How does an antibody grip a surface that changes its chemistry every few residues? Our target is a bacterial Rieske domain-containing protein, possibly just one domain of it. The site mixes acidic side chains, mostly on strands, with loops bearing arginine, lysine, histidine and tryptophan, so a binder faces both signs of charge and aromatic rings at once.

The target sequence: MSTTHAVAHLDDLAPGSVMGIEVDGIEIALARDTDGTVHALGDLCTHRNVNLSDGDVEDGALECWKHGSQFDLRTGVPRQLPAHVATPVYPVTIDQASGTISVSLDPIELS

The starting antibody Fv: VH: QVQLVQSGAEVKKPGSSVKVSCKASGGNFNLTFVHWVRQAPGQGLEWIGRIRVAYGRTNYNQKFKGRATITADKSTSTAYMELSSLRSEDTAVYYCARQSFLSDIYFDYWGQGTLVTVSS VL: QIQLTQSPSSLSASVGDRVTITCSASSSINDIYWYQQKPGKAPKAWIYYTSNLVSGVPSRFSGSGSGTDYTLTISSLQPEDFATYYCQQDYKKRYTFGGGTKVEIK

Predicted complex (target, then binder):
């Protein structure tokens, strides 16, 4: 069973930026790629326990501020060491009329 | 082995600018941040800023905001720090230091330092 | 802005003494890093992640702490340990150094 949560508005999240949110006790990095696509990832860097939302969006990835680990925005898979464990990725829906960003807490399954 | 070699000492007049270079050899320059740290005579270490080499993204100590410019040239594996509107209190040894993404040691390699003297 | 306060600013001790240097943060941080600097030389990485010795650092050195209070300890001071020691933190890309502790051999 999938439940979506309205968490933000597009006006709150500029292209190329990231913000931290918390939904039902789960910390999420809500990232917007430079092309305007919104992604939701687990907000905890899997290399160190620091928040990815304090980092940067660059080249289709969310970069950790601590050691520069890059997590692919679509898959949550780290691109190089030191991180080697993927962070979860959550489904995002956008209401185009209102600009409301909604997130499901059921992670996308990676093949 | 990793090595950072900096440009030579400089003597500058107040109000001018200085640009110090830091050439890296060994290791993977694109998988690093290069930091700049200065040390005035008899004083402690002071962080100026850093650059994410692959993307050119910079972060600066607020004290130097508007005066410091950090750049990198990936083709020559060289980072640069330019400090403008120099004054006598900018007299210091300027160091570059590497932060590799492949190591847990923070500033694992340092340049030899560049003395910049600002005098009238 | 997180301030790091080192104590003492300088100390003199005899060969064989136990030496403790403190580094106090103005607010809680995740990790502390320590550097050794000898006169006329660039700093050297010494301790990372609060307690881990950089390869080649003698086992008489140790680091500890959490939250706001961190220490570097030399269990039996040697003549080659004469140097200035700096702590450093990196919380949320805000890099600061402590003021340094100069260690002198009596």
């Amino acid at each position: 069973m999938s439940t979506t949560h309205a968490v933000a508005h597009l006006d709150d999240l500029a292209p190329g930026s990231v913000m931290g949110i918390e939904v039902d006790g789960i910390e999420i990095a809500l990232a917007r790629d430079t092309d305007g696509t919104v992604h939701a990832l687990g907000d905890l860097c899997t290399h160190r326990n620091v928040n990815l939302s304090d980092g940067d969006v660059e080249d289709g990835a969310l970069e950790c501020w601590k050691h520069g680990s890059q997590f692919d925005l679509r898959t949550g898979v780290p691109r190089q060491l030191p991180a080697h464990v993927a962070t979860p990725v959550y489904p995002v829906t956008i209401d185009q009329a209102s600009g409301t960003i909604s997130v499901s807490l059921d992670p996308i399954e990676l093949s | 082995q990793v090595q950072l070699v900096q440009s030579g000492a400089e003597v500058k007049k107040p109000g001018s600018s200085v640009k110090v270079s830091c050439k890296a050899s060994g290791g993977n320059f694109n998988l690093t941040f290069v930091h700049w740290v200065r040390q005035a005579p008899g004083q402690g270490l002071e962080w100026i800023g850093r650059i994410r080499v692959a993307y050119g993204r910079t972060n600066y100590n607020q004290k130097f905001k508007g005066r410091a410019t950090i750049t990198a040239d990936k083709s020559t594996s060289t980072a640069y720090m330019e400090l403008s509107s120099l004054r006598s209190e900018d007299t210091a040894v300027y160091y570059c230091a590497r932060q590799s993404f492949l190591s847990d040691i923070y500033f694992d390699y340092w340049g030899q330092g560049t003395l910049v003297t600002v005098s009238s | 802005q997180i301030q790091l306060t080192q104590s003492p600013s300088s100390l003199s001790a005899s060969v064989g003494d136990r030496v403790t240097i403190t580094c106090s943060a103005s607010s809680s941080i995740n990790d502390i890093y320590w550097y050794q600097q000898k006169p006329g030389k660039a700093p050297k990485a010494w301790i990372y992640y609060t307690s881990n010795l950089v390869s080649g650092v003698p086992s008489r050195f140790s680091g500890s702490g959490s939250g706001t209070d961190y220490t570097l300890t030399i269990s039996s001071l040697q003549p080659e340990d004469f140097a200035t020691y700096y702590c450093q933190q990196d919380y949320k890309k805000r890099y600061t150094f402590g003021g340094g502790t100069k260690v002198e051999i009596k």

Every structure and binding effect here comes from prediction, and none has been measured. Numbering runs sequentially along each chain, not by an antibody scheme. I label antibody residues heavy-chain or light-chain; the others are the target's. Each round mutates the best design so far, the parent.

## Round 1: light-chain D90K and K92V

We begin in CDR-L3. Light-chain Asp90 lies against the target's Trp65 and forms a salt bridge with Lys66, while light-chain Lys92 pairs with Asp54. Predicted affinity decreases sharply, and we keep the starting design.

The variant cannot be placed on the target with confidence. Putting a positive charge beside Lys66 is a plausible cause, but the partner for Asp54 disappears too.

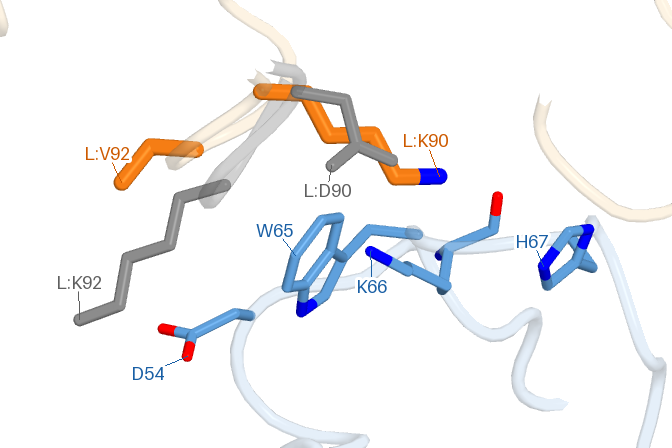
Light-chain D90K and K92V laid onto the parent's pose near Asp54, Trp65, Lys66 and His67, with old side chains gray, new ones orange and target residues blue. Dashes in these pictures mark polar contacts in a single prediction; the discussion ignores those that don't recur across predictions.

## Round 2: heavy-chain F101L, light-chain D31Q

Heavy-chain Phe101, in CDR-H3, rests on His67 and Gly68. Light-chain Asp31, in CDR-L1, makes salt bridges to Arg48 and Lys66. The result is a large decrease in predicted affinity, so the parent stays.

No reliable binding arrangement emerges. Leucine lacks the flat ring and glutamine lacks the charge, and either loss could be responsible.

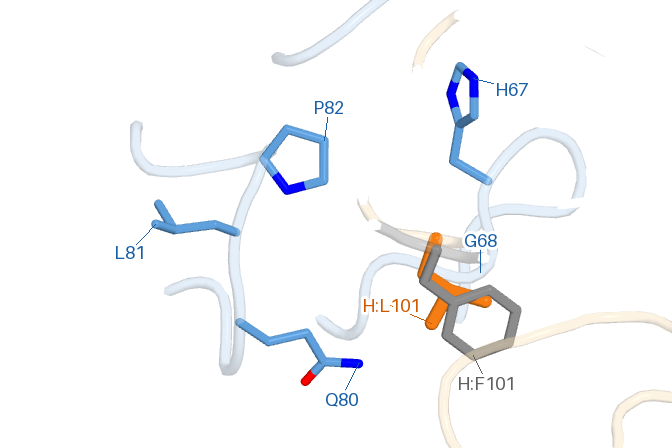
Heavy-chain F101L with target His67, Gly68, Gln80, Leu81 and Pro82.

## Round 3: heavy-chain D104E, light-chain I32L

In CDR-H3, heavy-chain Asp104 only grazes His47 and His67, and light-chain Ile32 in CDR-L1 has no lasting target contact. Predicted affinity increases, and both mutations enter the parent.

The new glutamate hydrogen-bonds to His47, although heavy-chain Tyr55 stops packing against Gln70. An extra methylene probably brings the carboxylate within reach, but the leucine may contribute indirectly.

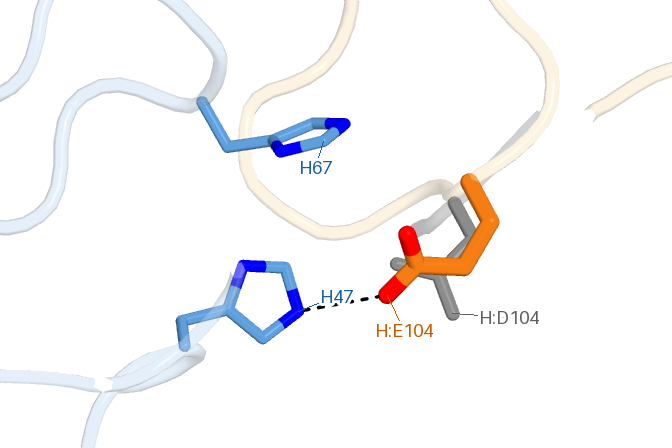
Heavy-chain D104E beside target His47 and His67.

## Round 4: light-chain D90W and K92F

Now aromatic rings replace light-chain Asp90, which contacts Trp65 and pairs with Lys66, and light-chain Lys92, which lies against Asp54. Predicted affinity decreases steeply, and neither mutation is kept.

There is no trustworthy pose to inspect. A nearby tryptophan might seem to invite more rings, but these remove charges and add bulk that may not fit.

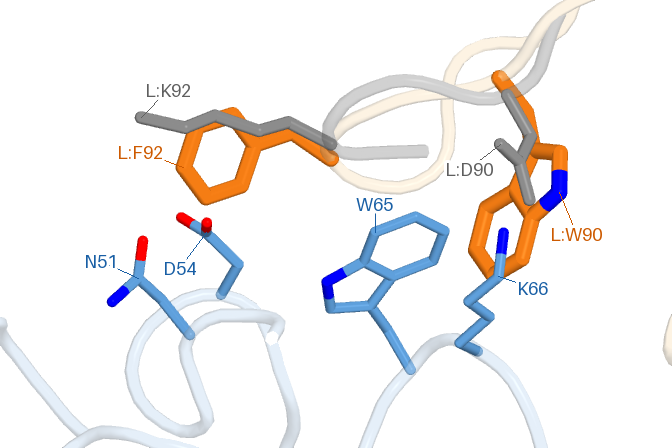
Light-chain D90W and K92F laid onto the parent's pose near target Asn51, Asp54, Trp65 and Lys66.

## Round 5: heavy-chain L102V, light-chain Y91V

Heavy-chain Leu102 in CDR-H3 brushes Leu81, and light-chain Tyr91 in CDR-L3 brushes Trp65. With valine at both, predicted affinity decreases, and the parent stands.

Those faint contacts persist. Elsewhere, heavy-chain Ile105 settles against His67, while heavy-chain Glu104 loses its hydrogen bond to His47. A shift in CDR-H3 may therefore explain the cost.

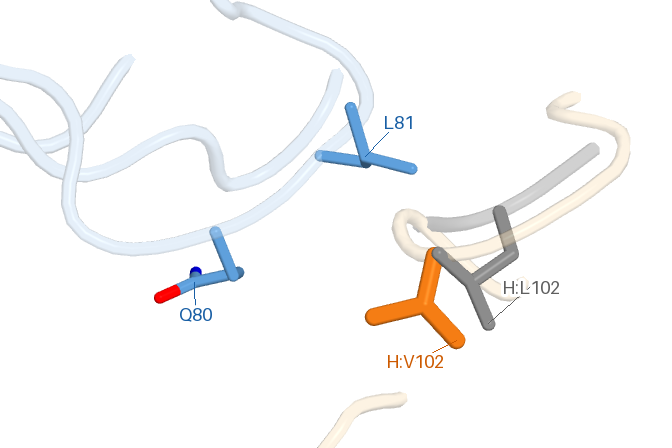
Heavy-chain L102V near target Gln80 and Leu81.

## Round 6: heavy-chain Y55N and F101S

Heavy-chain Tyr55, in CDR-H2, leans on Glu58 and hydrogen-bonds to Gln70, while heavy-chain Phe101 covers His67 and Gly68. Making both small and polar decreases predicted affinity greatly, so we discard the pair.

The variant finds no convincing pose. The lost ring surfaces are the likely reason, though we cannot divide the blame between them.

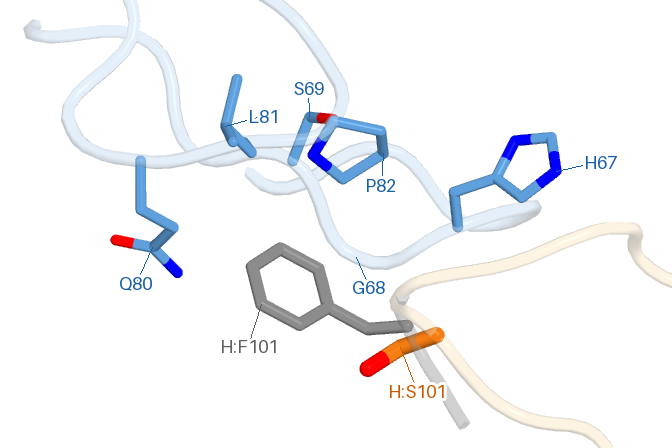
Heavy-chain F101S with target His67, Gly68, Ser69, Gln80, Leu81 and Pro82.

## Round 7: heavy-chain Y106G

Heavy-chain Tyr106, in CDR-H3, makes only glancing contact with Trp65 and Lys66, and glycine removes its side chain altogether. Predicted affinity increases, giving us a new parent.

The glycine makes no steady contact, but heavy-chain Phe33 in CDR-H1 now packs against Trp65. This mutation comes alone, so it earns the credit. Perhaps removing an underused ring makes room for a better fit around the tryptophan.

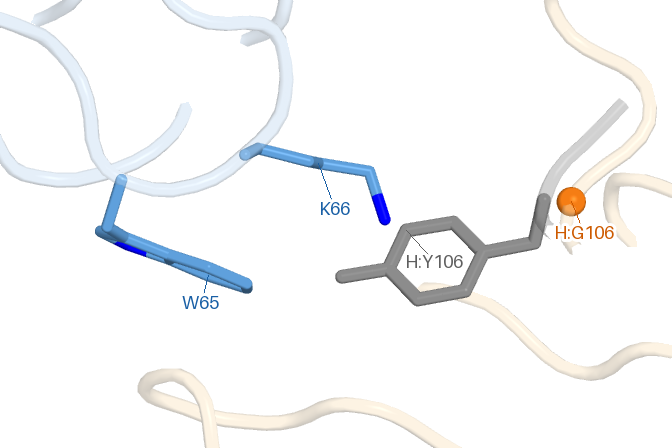
Heavy-chain Y106G near target Trp65 and Lys66.

## Round 8: heavy-chain V53P and S100D

Heavy-chain Val53 in CDR-H2 has no consistent target contact, and heavy-chain Ser100 in CDR-H3 scarcely reaches His67. Predicted affinity is essentially unchanged, and we retain the parent.

Neither new residue engages the target any further. Heavy-chain Arg52 gains packing and a backbone hydrogen bond at Gly68, and heavy-chain Tyr55 packs against Gln70 again. Notice that added contacts need not bring a net benefit.

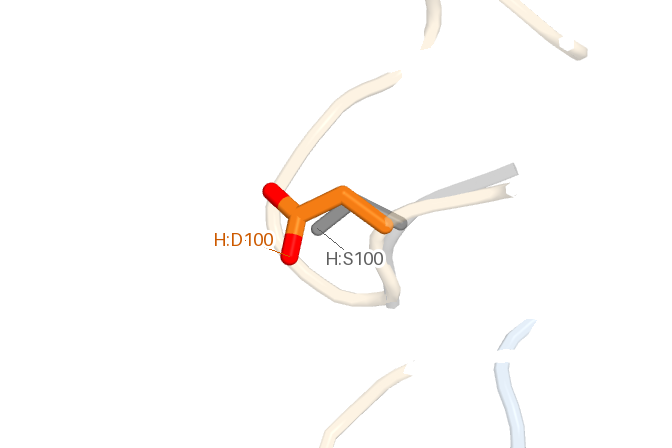
Heavy-chain S100D, with no target residue close enough to be drawn.

## Round 9: heavy-chain L31K

Heavy-chain Leu31, in CDR-H1, just skims Gln80. With lysine there, predicted affinity holds about level, and the mutation is not carried forward.

The lysine also skims Gln80. Heavy-chain Phe33 trades Trp65 for His67, and heavy-chain Tyr55 gains a hydrogen bond to Asp59. This position seems peripheral enough to tolerate a charge.

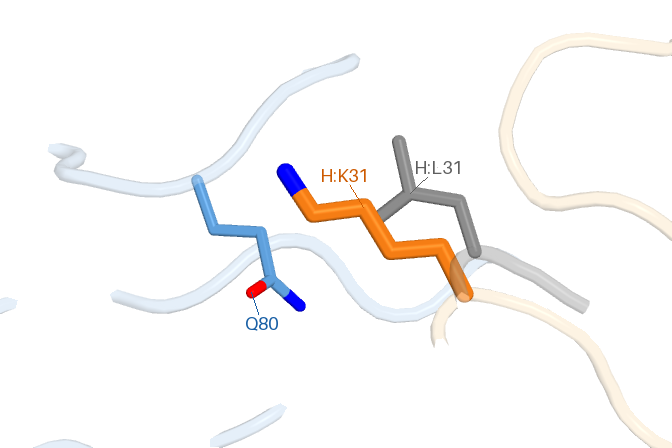
Heavy-chain L31K beside target Gln80.

## Round 10: light-chain Y33E and Y49D

Light-chain Tyr33 in CDR-L1 hydrogen-bonds to Lys66, and light-chain Tyr49 in CDR-L2 lies against Arg48. What happens when acids face those basic residues? Predicted affinity decreases, and the tyrosines stay.

The aspartate does form a salt bridge with Arg48, but the glutamate hardly reaches Lys66, and packing around Trp65 rearranges. The new ion pair may not repay the lost hydrogen bond and the cost of stripping water from carboxylates.

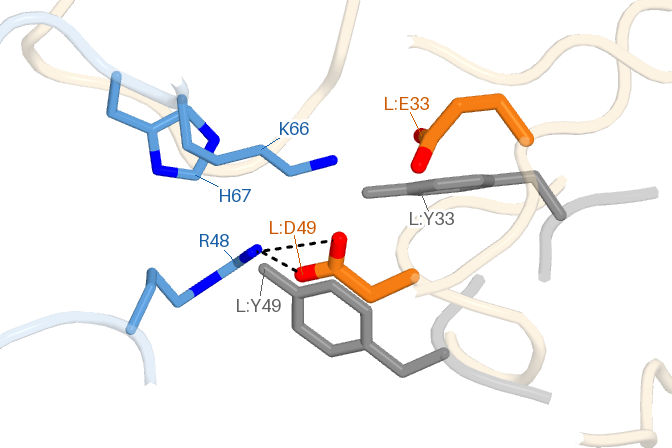
Light-chain Y33E and Y49D with target Arg48, Lys66 and His67.

## Round 11: heavy-chain S100T and F101L

Heavy-chain Ser100 lightly touches His67, next to heavy-chain Phe101 on His67 and Gly68. We see a decrease in predicted affinity and keep the parent.

Threonine has no stable contact, and leucine holds Gly68 but loses His67. Contacts gained elsewhere, including a hydrogen bond from light-chain Tyr49 to His67, do not compensate. A flat ring probably suits the histidine better, although the threonine could share the blame.

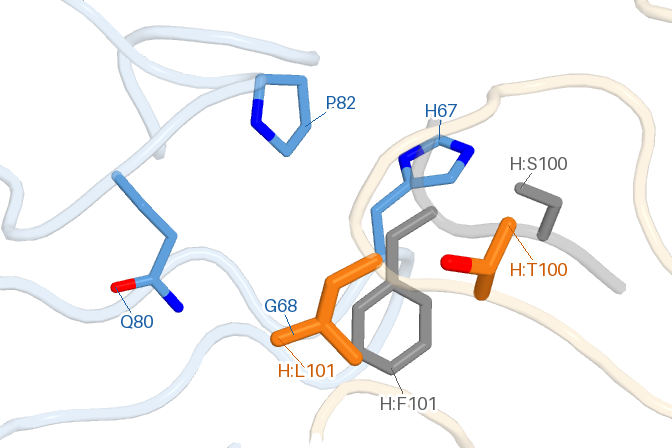
Heavy-chain S100T and F101L near target His67, Gly68, Gln80 and Pro82.

## Round 12: heavy-chain R57K and E104L

Heavy-chain Arg57, in CDR-H2, forms salt bridges with Asp56, Glu58 and Glu63, while heavy-chain Glu104 hydrogen-bonds to His47. Predicted affinity decreases by a wide margin, and both mutations are dropped.

Lysine keeps only Asp56. The leucine cannot make the bond to His47 and merely grazes His67. Arginine's broad guanidinium group appears to span the acidic cluster as lysine cannot, though both mutations may contribute to the loss.

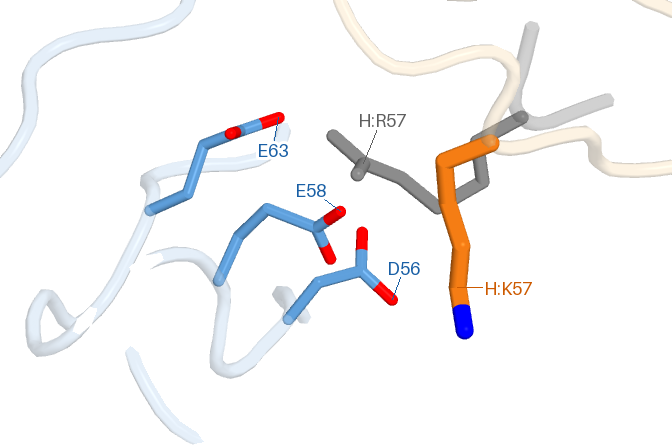
Heavy-chain R57K facing target Asp56, Glu58 and Glu63.

## Round 13: light-chain Y95I

Light-chain Tyr95, in CDR-L3, has only marginal contact with Trp65. Isoleucine decreases predicted affinity, so tyrosine remains.

The isoleucine makes no lasting contact, and heavy-chain Phe33 leaves Trp65, while light-chain Asp90 gains packing against Lys66. Round 9 loses that same Trp65 contact without penalty, so the contacts do not fully explain this result. The tyrosine may help support its neighbors.

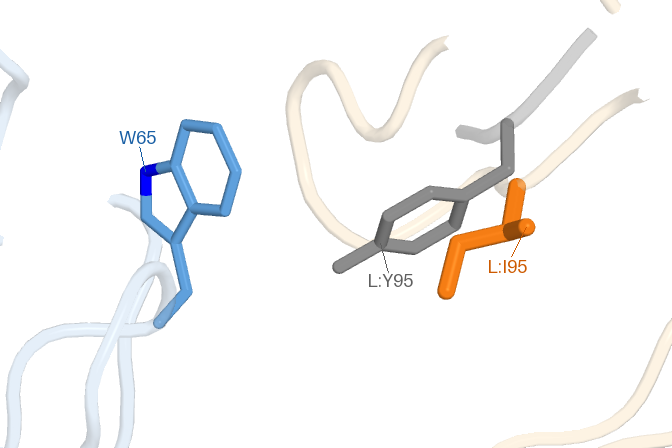
Light-chain Y95I near target Trp65.

## Round 14: light-chain Y49W and K92H

Light-chain Tyr49 sits against Arg48, and light-chain Lys92 against Asp54. A large decrease in predicted affinity follows, leaving the parent in place.

Tryptophan reaches both His47 and Arg48, but histidine only brushes Asp54 and Trp65. Light-chain Tyr33 loses its hydrogen bond to Lys66, and heavy-chain Phe33 loses Trp65. The larger ring may displace its neighbors, and a mostly neutral histidine is probably a poorer partner for Asp54.

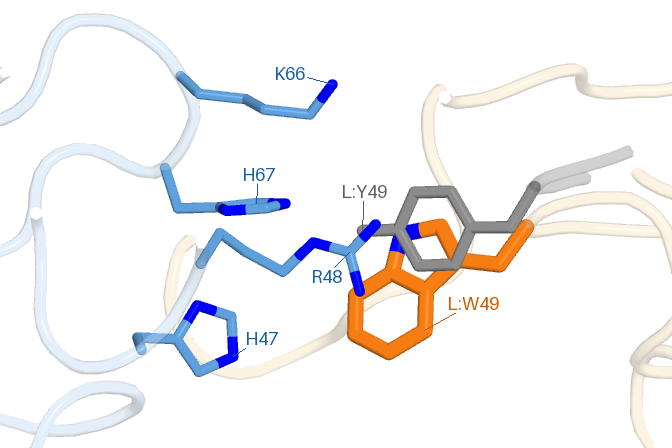
Light-chain Y49W with target His47, Arg48, Lys66 and His67.

## Round 15: light-chain I29V and Y91D

Light-chain Ile29 in CDR-L1 makes no sustained target contact, and light-chain Tyr91 just reaches Trp65. Here predicted affinity increases, and the pair is carried forward.

The new residues touch the target no more than the old ones. However, light-chain Lys93 now packs against Gly55 and hydrogen-bonds to its backbone, and heavy-chain Tyr55 regains packing on Gln70. The benefit looks indirect, perhaps a resettling of CDR-L3, and either mutation could supply it.

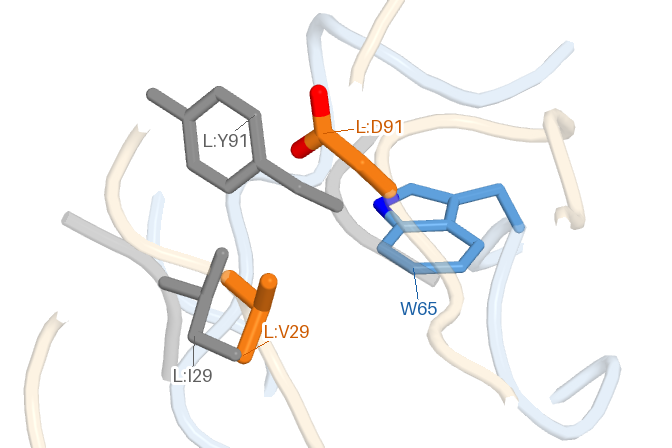
Light-chain I29V and Y91D with target Trp65.

## Round 16: heavy-chain Y55D, light-chain Y49L

Heavy-chain Tyr55 lies against Glu58 and Gln70, hydrogen-bonding to the latter, and light-chain Tyr49 rests on Arg48. Predicted affinity decreases sharply, and the parent is retained.

No dependable pose is found. Aspartate would probably be repelled near Glu58 and Asp59, and leucine offers Arg48 no aromatic face.

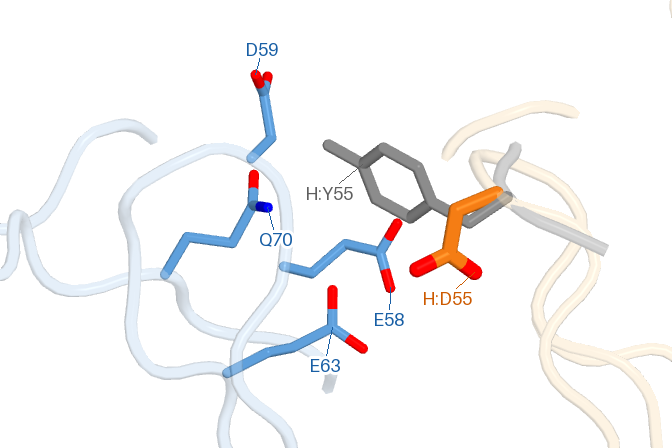
Heavy-chain Y55D laid onto the parent's pose near target Glu58, Asp59, Glu63 and Gln70.

## What this target wants

The best design overall comes from round 15: VH: QVQLVQSGAEVKKPGSSVKVSCKASGGNFNLTFVHWVRQAPGQGLEWIGRIRVAYGRTNYNQKFKGRATITADKSTSTAYMELSSLRSEDTAVYYCARQSFLSEIGFDYWGQGTLVTVSS VL: QIQLTQSPSSLSASVGDRVTITCSASSSVNDLYWYQQKPGKAPKAWIYYTSNLVSGVPSRFSGSGSGTDYTLTISSLQPEDFATYYCQQDDKKRYTFGGGTKVEIK

It carries heavy-chain D104E and Y106G with light-chain I29V, I32L and Y91D. Its predicted affinity is far higher than at the start, and its interface is modelled with moderate confidence.

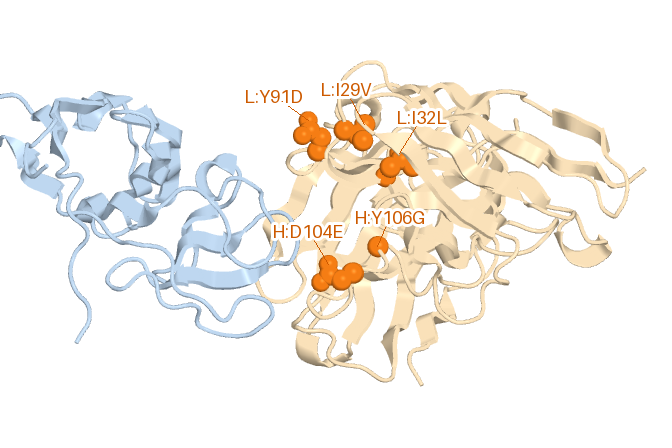
The whole final complex, with the target pale blue, the binder pale orange and side chains that differ from the start as orange spheres.

The predictions favor matching charge patch by patch. On the acidic side, that means heavy-chain Arg57 across Asp56, Glu58 and Glu63, and light-chain Lys92 beside Asp54. Heavy-chain Arg52 and light-chain Lys93 add salt bridges, though no round tests them. On the basic side, it means light-chain Asp31 and Asp90 around Lys66, with the former also reaching Arg48. Hydrogen bonds come from light-chain Tyr33 to Lys66 and from heavy-chain Glu104, which is long enough to reach His47.

They also favor rings that lie against the target: heavy-chain Phe101 on His67 and Gly68, heavy-chain Tyr55 on Glu58 and Gln70, and light-chain Tyr49 on Arg48. Near Trp65, they prefer glycine to tyrosine at heavy-chain 106 but tyrosine to isoleucine at light-chain 95, so a faint contact does not tell us whether a residue is dispensable.

Most of these preferences rest on paired mutations and remain inferences. With that caution, the predictions argue against removing or reversing the paired charges, shrinking the packed rings, adding bulk beside Arg48 and Lys66, or giving up well-placed tyrosines for a possible salt bridge.